Nanobody Variants Against a Ruminococcus Excisionase-Family Protein

The target was a Ruminococcus DNA binding domain-containing protein of the excisionase family, possibly one domain of it: MLTREQKETMLNQILELMTAIAYDEPVENAPAPTEKKTEKVKMLTVKECTELIEGLSEHTVRMLVAQNKIKYIRTGEGVRGKILVNKADLLNYFQN

The starting nanobody, numbered sequentially rather than by an antibody scheme, was: EVQLVESGGGLVQAGGSLRLSCVASGITLSNKESAWYRQPPGNERDWVATIFFKKTLYADSVKGRFTVSRDNAKNTLYLQMNSLEPEDTATYYCWDNKHKIWGQGTLVTVSS

A model of the two together, with the target as the first chain:
Amino acid sequence: MLTREQKETMLNQILELMTAIAYDEPVENAPAPTEKKTEKVKMLTVKECTELIEGLSEHTVRMLVAQNKIKYIRTGEGVRGKILVNKADLLNYFQN
Amino acid sequence: EVQLVESGGGLVQAGGSLRLSCVASGITLSNKESAWYRQPPGNERDWVATIFFKKTLYADSVKGRFTVSRDNAKNTLYLQMNSLEPEDTATYYCWDNKHKIWGQGTLVTVSS
Repeated sequence: MLTREQKETMLNQILELMTAIAYDEPVENAPAPTEKKTEKVKMLTVKECTELIEGLSEHTVRMLVAQNKIKYIRTGEGVRGKILVNKADLLNYFQN
Repeated sequence: EVQLVESGGGLVQAGGSLRLSCVASGITLSNKESAWYRQPPGNERDWVATIFFKKTLYADSVKGRFTVSRDNAKNTLYLQMNSLEPEDTATYYCWDNKHKIWGQGTLVTVSS
């Protein structure tokens, strides 16, 4: 739960970062709000999944998606886009 | 001389059960992907079930009735088939994805 002052502080930090991005300004001393983005969200194609996990077939990746066993997204502007699989979720699925 | 040999097929009444076995020789089954497929008479080979590490997946048509398992000590893949229906009639094949090999198949006939 955040206090009003905490919300305002966080909002100001977000605005400063957005301004720096928008004006291509270096923000060398801006506090990194967190390192929560240090682990990049990486999405993989079906083929890339089989390259990451030795022995996994494209058929099995497609079945995992079709049966909602792993998280995925569609890409594209309202057109049926390609299926991209969340790398971390794929790895976590097989760790259990 | 790598091969997979299926067994356990036969004639069974609808509602019955069979357990198929697939014994590997010349290779060691691993925790990698192994699968069962089936080819109904006059049709294409269809996916049935997959086992990879500790995870199993099934085709919707067999979910809840079939169970795939693997015994690495016996180098054997299994398919337990319960509540069999005439539509399950097919030649059943095992598949090892690492070595890209098929077994020779075992025929399952389910009579009504």

All structures and effects on binding were derived from computer predictions, not measurements.

1. The first variant was p.Lys32Tyr/p.Leu57Met. In the binder's CDR1, Lys32 lay against target Glu54 and Gly55 and hydrogen-bonded to the Glu54 backbone; in CDR2, Leu57 touched target Met63 and Leu64. Predicted binding was diminished, and the starting design was kept. The variant could not be placed reliably on the target, so neither mutation could be singled out.

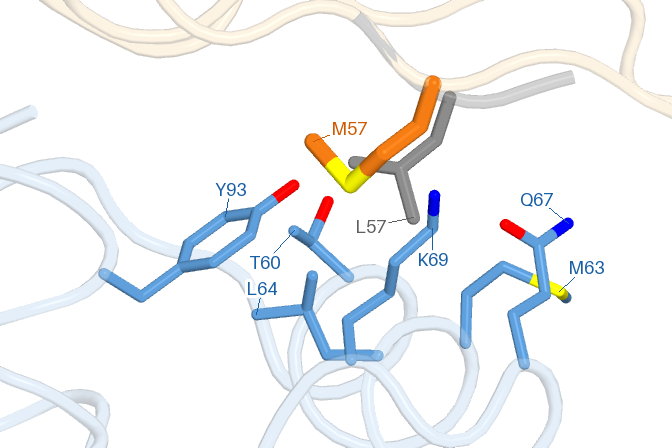
The p.Leu57Met site near target Met63 and Leu64, with the old side chain gray, the new one orange and target residues blue. The close-ups each come from a single predicted structure, whose polar contacts are dashed; only those that persist from model to model count as bonds in the text.

2. In p.Glu33Gln/p.Phe53Ala, the original CDR1 glutamate rested on target Ser57 and hydrogen-bonded to its backbone, its side chain and target Thr60. CDR2 Phe53 only grazed target Phe94. The computed effect was unfavorable for binding, and both mutations were dropped. Gln33 kept the hydrogen bonds but not the packing, while Ala53 made no lasting contact. Weaker hydrogen bonding by a neutral amide, or the missing ring, may have been responsible.

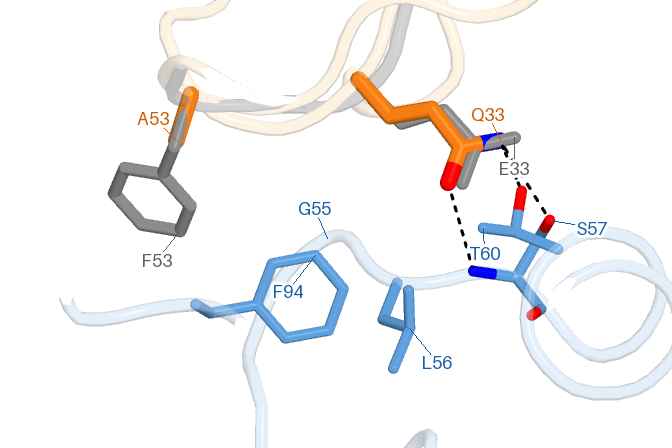
The p.Glu33Gln/p.Phe53Ala sites with target Ser57, Thr60 and Phe94.

3. Next came p.Phe53Arg/p.Lys55Arg/p.Asn97His. Binder Phe53 brushed target Phe94, and CDR2 Lys55 touched target Tyr93, Phe94 and Asn96. CDR3 Asn97 lay against target Ser57 and hydrogen-bonded to the target's Gly55 backbone. The variant showed improved predicted binding and became the best design so far. Arg53 packed against Phe94, and Arg55 hydrogen-bonded to the Tyr93 backbone while touching both rings. His97 kept only the Ser57 contact, and binder Lys32 left target Glu54. Arginine's flat, hydrogen-donating tip plausibly suited this aromatic helix end, although no mutation was tested alone.

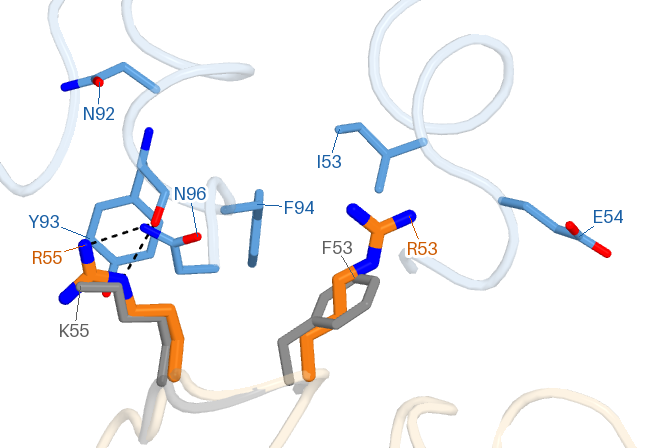
The p.Phe53Arg/p.Lys55Arg sites with target Tyr93, Phe94 and Asn96.

4. Variant p.Glu33Met/p.Phe52Met replaced the glutamate bonded to target Ser57 and Thr60, and a CDR2 ring touching target Ile53, Gly55, Leu56 and Phe94. The prediction made it a major setback, and it was discarded. No dependable binding position emerged. Methionine cannot reproduce glutamate's side-chain hydrogen bonds, a likely cost, though the mutation at 52 may also have mattered.

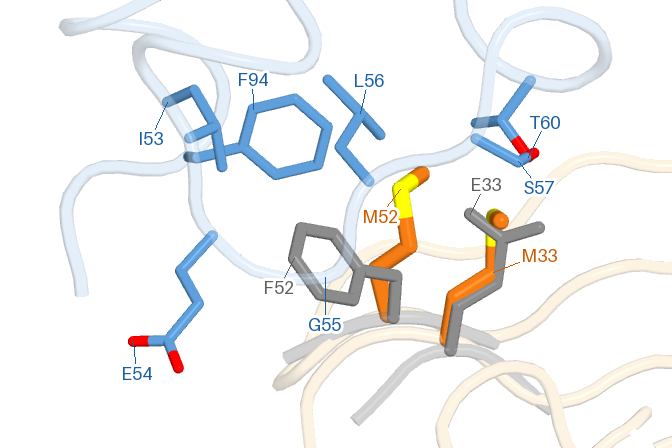
The p.Glu33Met/p.Phe52Met variant overlaid on the earlier pose, near target Leu56, Ser57, Thr60 and Phe94.

5. In p.Lys32Arg/p.Arg53Pro, the outgoing Lys32 had no stable target contact by this stage, and Arg53 lay against target Phe94. The outcome was a large loss of predicted binding, so neither mutation was kept. Arg32 formed a salt bridge with target Glu54, but Pro53 and binder Arg55 both lost touch with Phe94. Proline's constrained backbone may have distorted CDR2, outweighing the new charge pair.

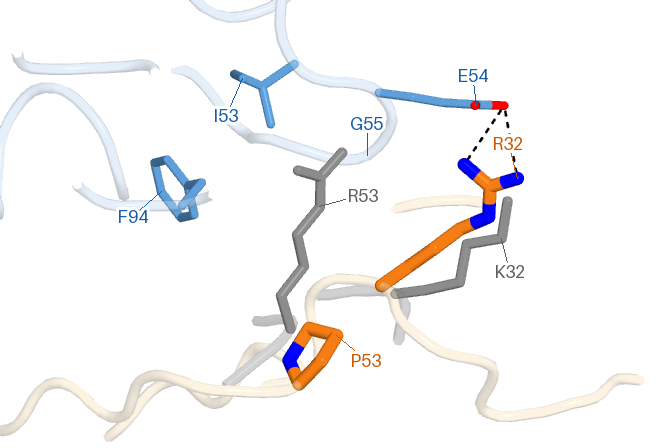
The p.Lys32Arg/p.Arg53Pro sites with target Glu54 and Phe94.

6. Mutant p.Arg55Gln/p.His97Met altered the arginine that touched target Tyr93 and Phe94 and bonded to the Tyr93 backbone, along with the histidine on target Ser57. Modelled binding was diminished, and the mutations were set aside. Gln55 retained arginine's contacts and added a hydrogen bond to the Tyr93 side chain; Met97 still touched Ser57. The contacts did not explain the decline.

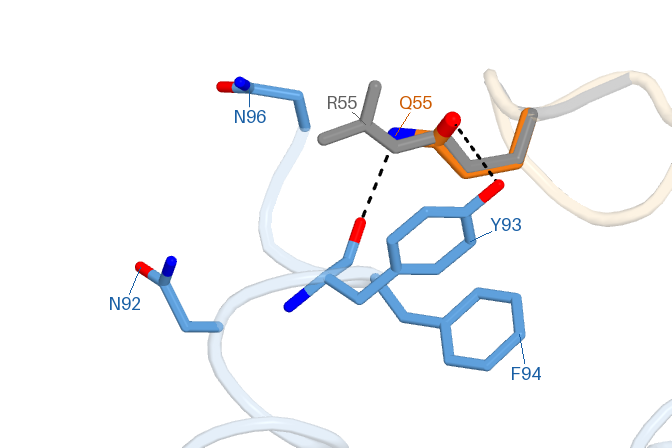
The p.Arg55Gln site with target Tyr93 and Phe94.

7. Variant p.Phe52Ile/p.Leu57Ile changed two hydrophobic CDR2 residues. Phe52 touched target Ile53, Gly55, Leu56 and Phe94, while Leu57 now touched target Leu64 and Lys69. The predicted effect was favorable, making this the best design so far. Ile52 concentrated on Leu56 and Phe94, Ile57 on Leu64, and binder Lys32 returned to target Glu54 and Gly55. Compact, branched side chains may have fitted the hydrophobic surface more closely and let CDR1 settle.

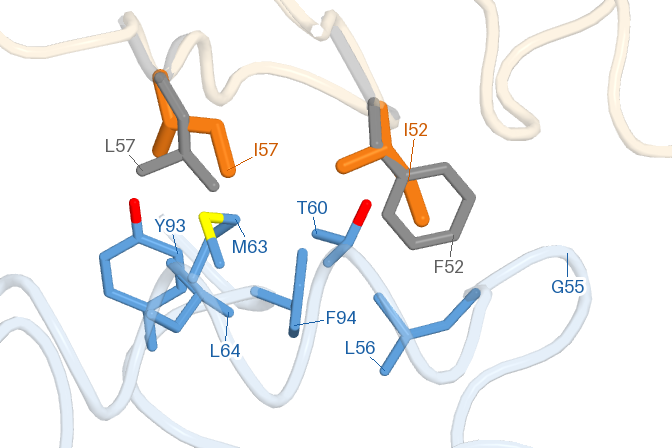
The p.Phe52Ile/p.Leu57Ile sites with target Leu56, Leu64 and Phe94.

8. In p.Leu29Ile/p.Lys54His, CDR1 Leu29 had no regular target partner, and CDR2 Lys54 only skimmed target Asn96. The variant showed essentially unchanged predicted binding and was not adopted. Ile29 likewise made no stable contact. His54 packed against target Phe94 and Asn96 and hydrogen-bonded to the Asn96 backbone, yet these additions brought no evident net benefit.

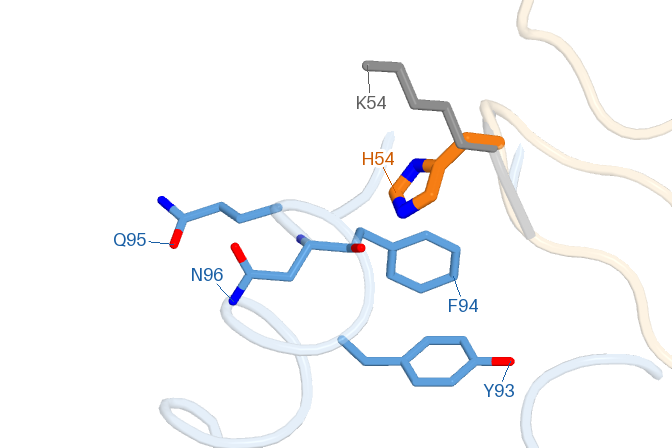
The p.Lys54His site with target Phe94 and Asn96.

9. Variant p.Leu29Ile/p.Ser30Lys/p.Lys54His combined the same mutations with one at CDR1 Ser30. Of the original residues, only Lys54 reached the target, lightly, at Asn96. The prediction suggested a wash, and the best design so far stood. His54 again touched target Phe94 and Asn96, without the hydrogen bond. Ile29 and Lys30 found no lasting partners, which probably limited their influence.

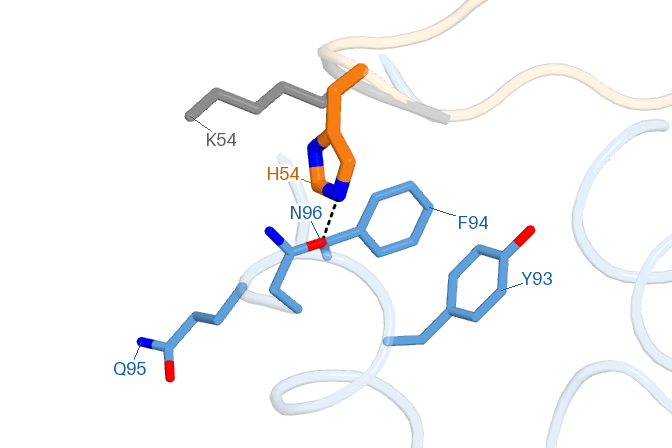
Target Phe94 and Asn96 beside the binder's p.Lys54His mutation.

10. In p.Ser30Lys/p.Ser34Met/p.Lys54His, neither CDR1 serine had a stable target contact, and Lys54 grazed target Asn96. The outcome was no real change in computed binding, and nothing was carried forward. Lys30 and Met34 did not engage the target. His54 met target Phe94 and Asn96, but binder Lys32 lost its packing on target Glu54 and Gly55 and its salt bridge to Glu54. Gains and losses may have cancelled.

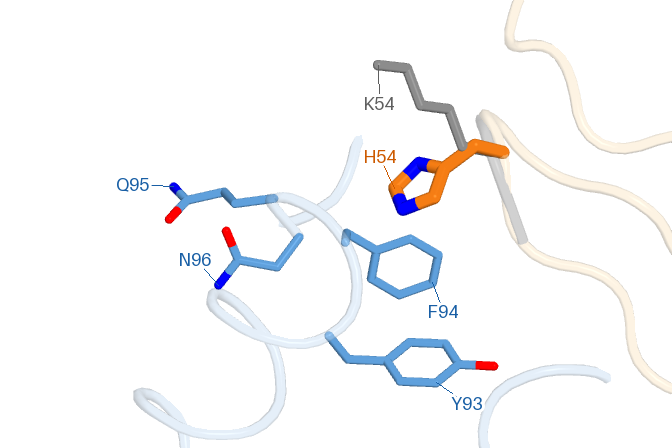
A close-up of p.Lys54His near target Tyr93, Phe94 and Asn96.

11. Mutant p.Lys32Pro/p.Tyr58Trp replaced the lysine that touched target Gly55 and paired with target Glu54, and a CDR2 tyrosine whose backbone hydrogen-bonded to target Gln67. Predicted binding was greatly diminished, and the variant was dropped. Trp58 preserved the backbone bond, whereas Pro32 touched only Gly55. Losing the salt bridge and stiffening CDR1 were plausible causes, although tryptophan's bulk could have contributed.

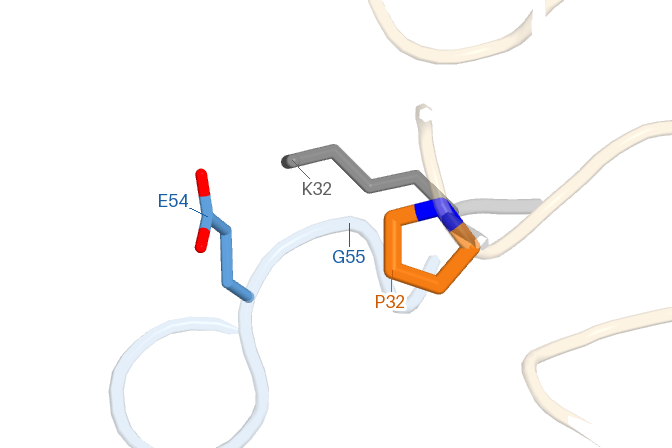
The p.Lys32Pro site with target Glu54 and Gly55.

12. Variant p.Lys54Ser/p.Arg55Tyr/p.His97Leu changed the binder residues that respectively grazed target Asn96, engaged target Tyr93 and Phe94, and touched target Ser57. The computed effect was strongly unfavorable, and none of the mutations was retained. The model gave no trustworthy arrangement of the complex. Arg55 had the most extensive contacts, making its replacement a suspect, but the effects could not be separated.

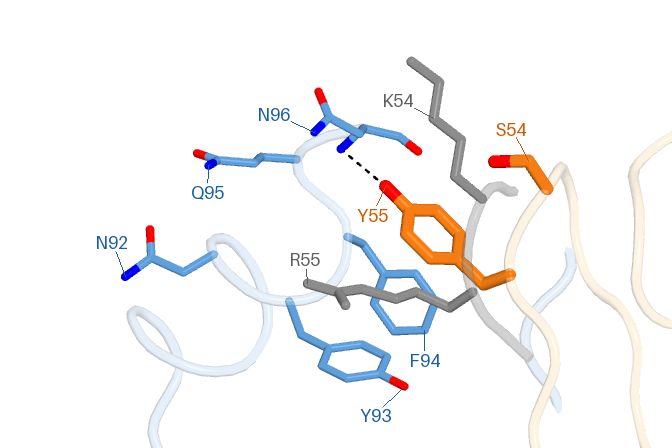
The p.Lys54Ser/p.Arg55Tyr sites with target Tyr93, Phe94 and Asn96.

13. In p.Arg55His/p.Tyr58Leu, the original arginine lay against target Tyr93 and Phe94 and bonded to the Tyr93 backbone, while the tyrosine's backbone bonded to target Gln67. The variant showed reduced predicted binding and was not kept. Both hydrogen bonds survived, and His55 additionally touched target Asn96, but binder Arg53 lost Phe94. The shorter histidine may have changed how its neighbors sat, though Leu58 could not be excluded.

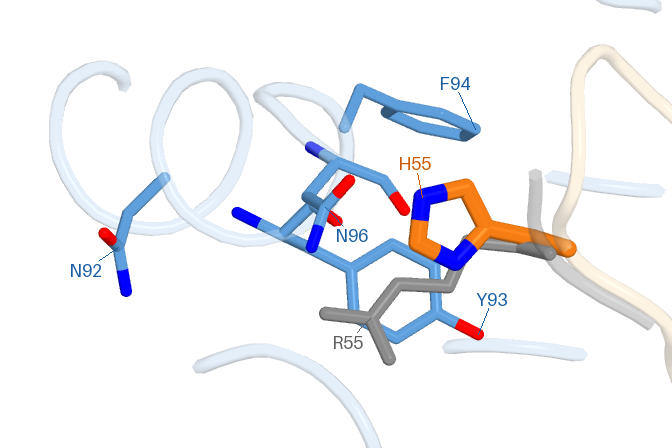
The p.Arg55His site with target Tyr93, Phe94 and Asn96.

14. Variant p.Arg53Pro/p.Arg55Tyr replaced both CDR2 arginines on target Phe94, of which Arg55 also engaged target Tyr93. It was predicted to be a severe setback and was discarded. The binder shifted: Pro53 still touched Phe94, but Tyr55 lay against target Leu64, Lys69, Ile70 and Tyr93, bonding to the Lys69 backbone. Binder Ile52 traded target Leu56 for Leu64, Glu33 moved its packing from target Ser57 to Thr60, and Lys32 lost its salt bridge. The new contacts apparently could not make up for those displaced.

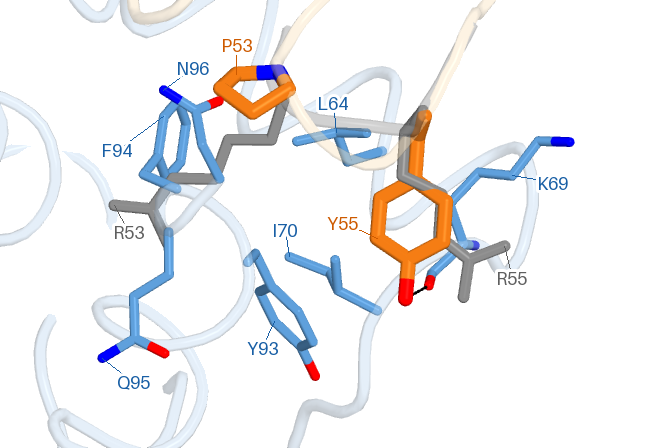
The p.Arg53Pro/p.Arg55Tyr sites near target Leu64, Lys69, Tyr93 and Phe94, with the old binder overlaid on the new pose.

15. In p.Thr50Arg/p.Ala59Asp, the original CDR2 residues made only glancing contact, Thr50 with target Thr60 and Ala59 with target Gln67. The outcome was a large predicted loss of binding, and the best design so far remained. No reliable complex was obtained. These small residues may have occupied spaces unsuited to larger, charged side chains.

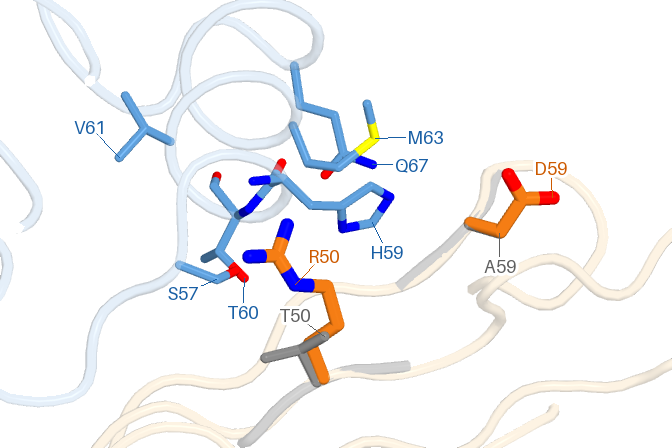
The p.Thr50Arg/p.Ala59Asp variant overlaid on the earlier pose, near target Thr60, Met63 and Gln67.

16. Mutant p.Lys32Asn/p.Ile52Ala/p.Ile57Thr replaced the lysine paired with target Glu54, the isoleucine on target Leu56 and Phe94, and the isoleucine on target Leu64. Modelled binding was sharply diminished, and the mutations were abandoned. The binder's placement became uncertain. Removing a charge while shrinking both hydrophobic side chains probably withdrew too much support at once.

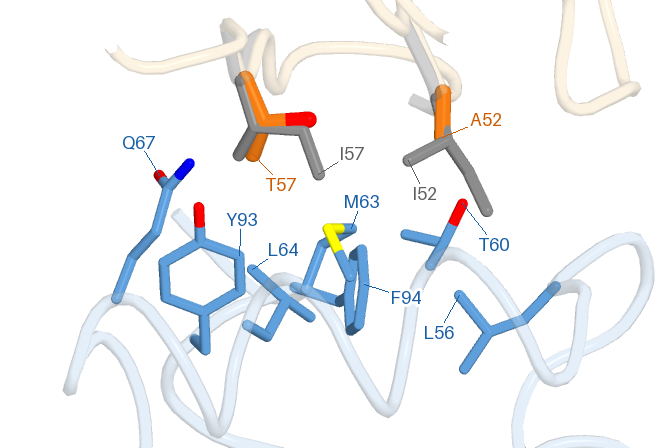
The p.Ile52Ala/p.Ile57Thr sites overlaid on the earlier pose, near target Leu56, Leu64 and Phe94.

17. In p.Lys54His/p.Lys98Ala, Lys54 lightly touched target Asn96, and CDR3 Lys98 had no consistent target contact. The predicted effect was favorable, and this became the best design so far. His54 packed against target Phe94 and Asn96 and bonded to the Asn96 backbone; Ala98 made no stable contact. Variant 8 had shown the same histidine contacts without a gain, so contacts alone did not explain the result. Ala98 may have helped indirectly, perhaps through loop shape or charge.

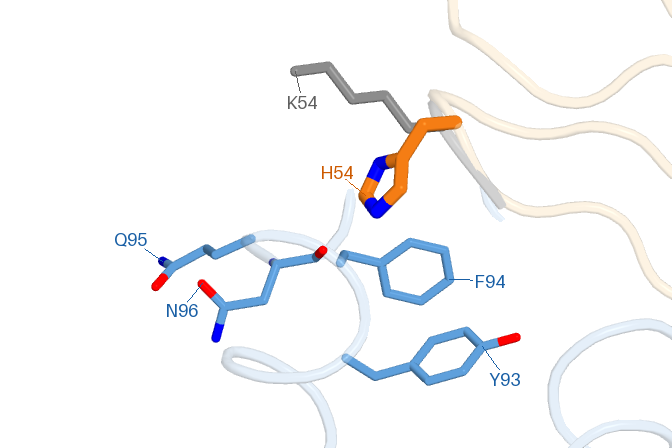
The binder's p.Lys54His mutation alongside target Phe94, Gln95 and Asn96.

18. Variant p.Glu33Met/p.Arg55Leu replaced the glutamate bonded to target Ser57 and Thr60 and, through its backbone, to target Gly55. It also replaced the arginine engaging target Tyr93 and Phe94. The variant showed greatly reduced predicted binding and was dropped. It could not be positioned with confidence, probably because neither hydrophobic side chain could supply the original hydrogen bonds.

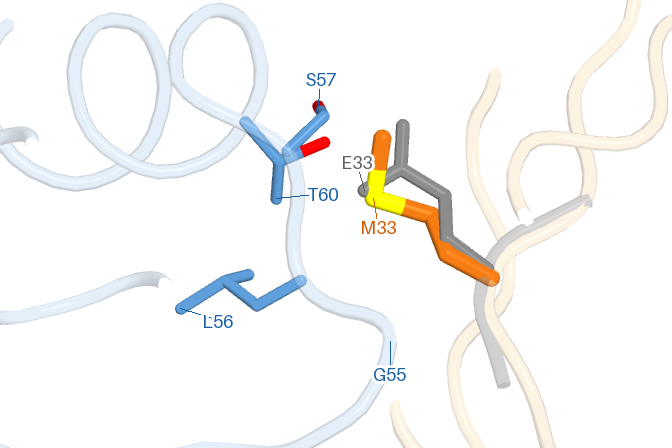
The p.Glu33Met site overlaid on the earlier pose, near target Gly55, Ser57 and Thr60.

The best design overall was variant 17, carrying p.Phe52Ile/p.Phe53Arg/p.Lys54His/p.Lys55Arg/p.Leu57Ile/p.Asn97His/p.Lys98Ala. It had a confidently modelled interface and far better predicted binding than the starting nanobody.

Its sequence was: EVQLVESGGGLVQAGGSLRLSCVASGITLSNKESAWYRQPPGNERDWVATIIRHRTIYADSVKGRFTVSRDNAKNTLYLQMNSLEPEDTATYYCWDHAHKIWGQGTLVTVSS

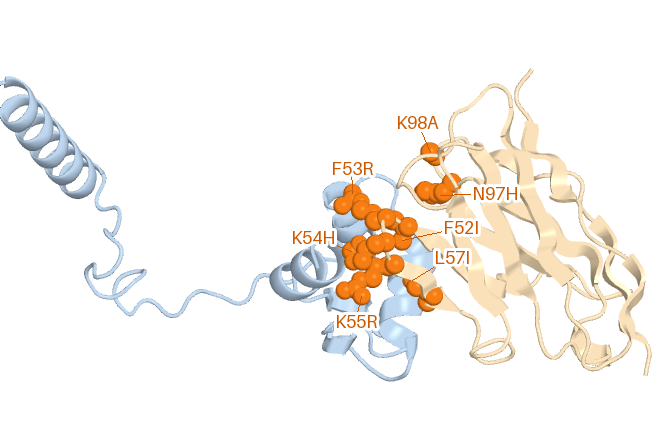
The whole final complex, with the target pale blue, the binder pale orange and side chains differing from the start as orange spheres.

The predictions favored polar partners for the target's loop around Glu54 to Ser57: binder Lys32 for a salt bridge to Glu54, Glu33 for hydrogen bonds to Ser57 and nearby Thr60, and His97 against Ser57. They favored branched hydrophobic residues at binder 52 and 57, covering target Leu56, Phe94 and Leu64. Around the target's Tyr93, Phe94 and Asn96, they favored flat, polar side chains: Arg53, Arg55 and, in combination with Ala98, His54. Throughout the retained designs, framework Trp47 rested on target His59 and Met63, and the binder's Tyr58 backbone bonded to target Gln67.

Because mutations always came in groups, the cautions apply to combinations. The predictions disfavored variants that replaced Glu33 or Arg55, put proline at 32 or 53, shrank the isoleucines at 52 and 57, or introduced larger, charged residues at 50 and 59. Extra contacts alone were a poor guide to predicted binding.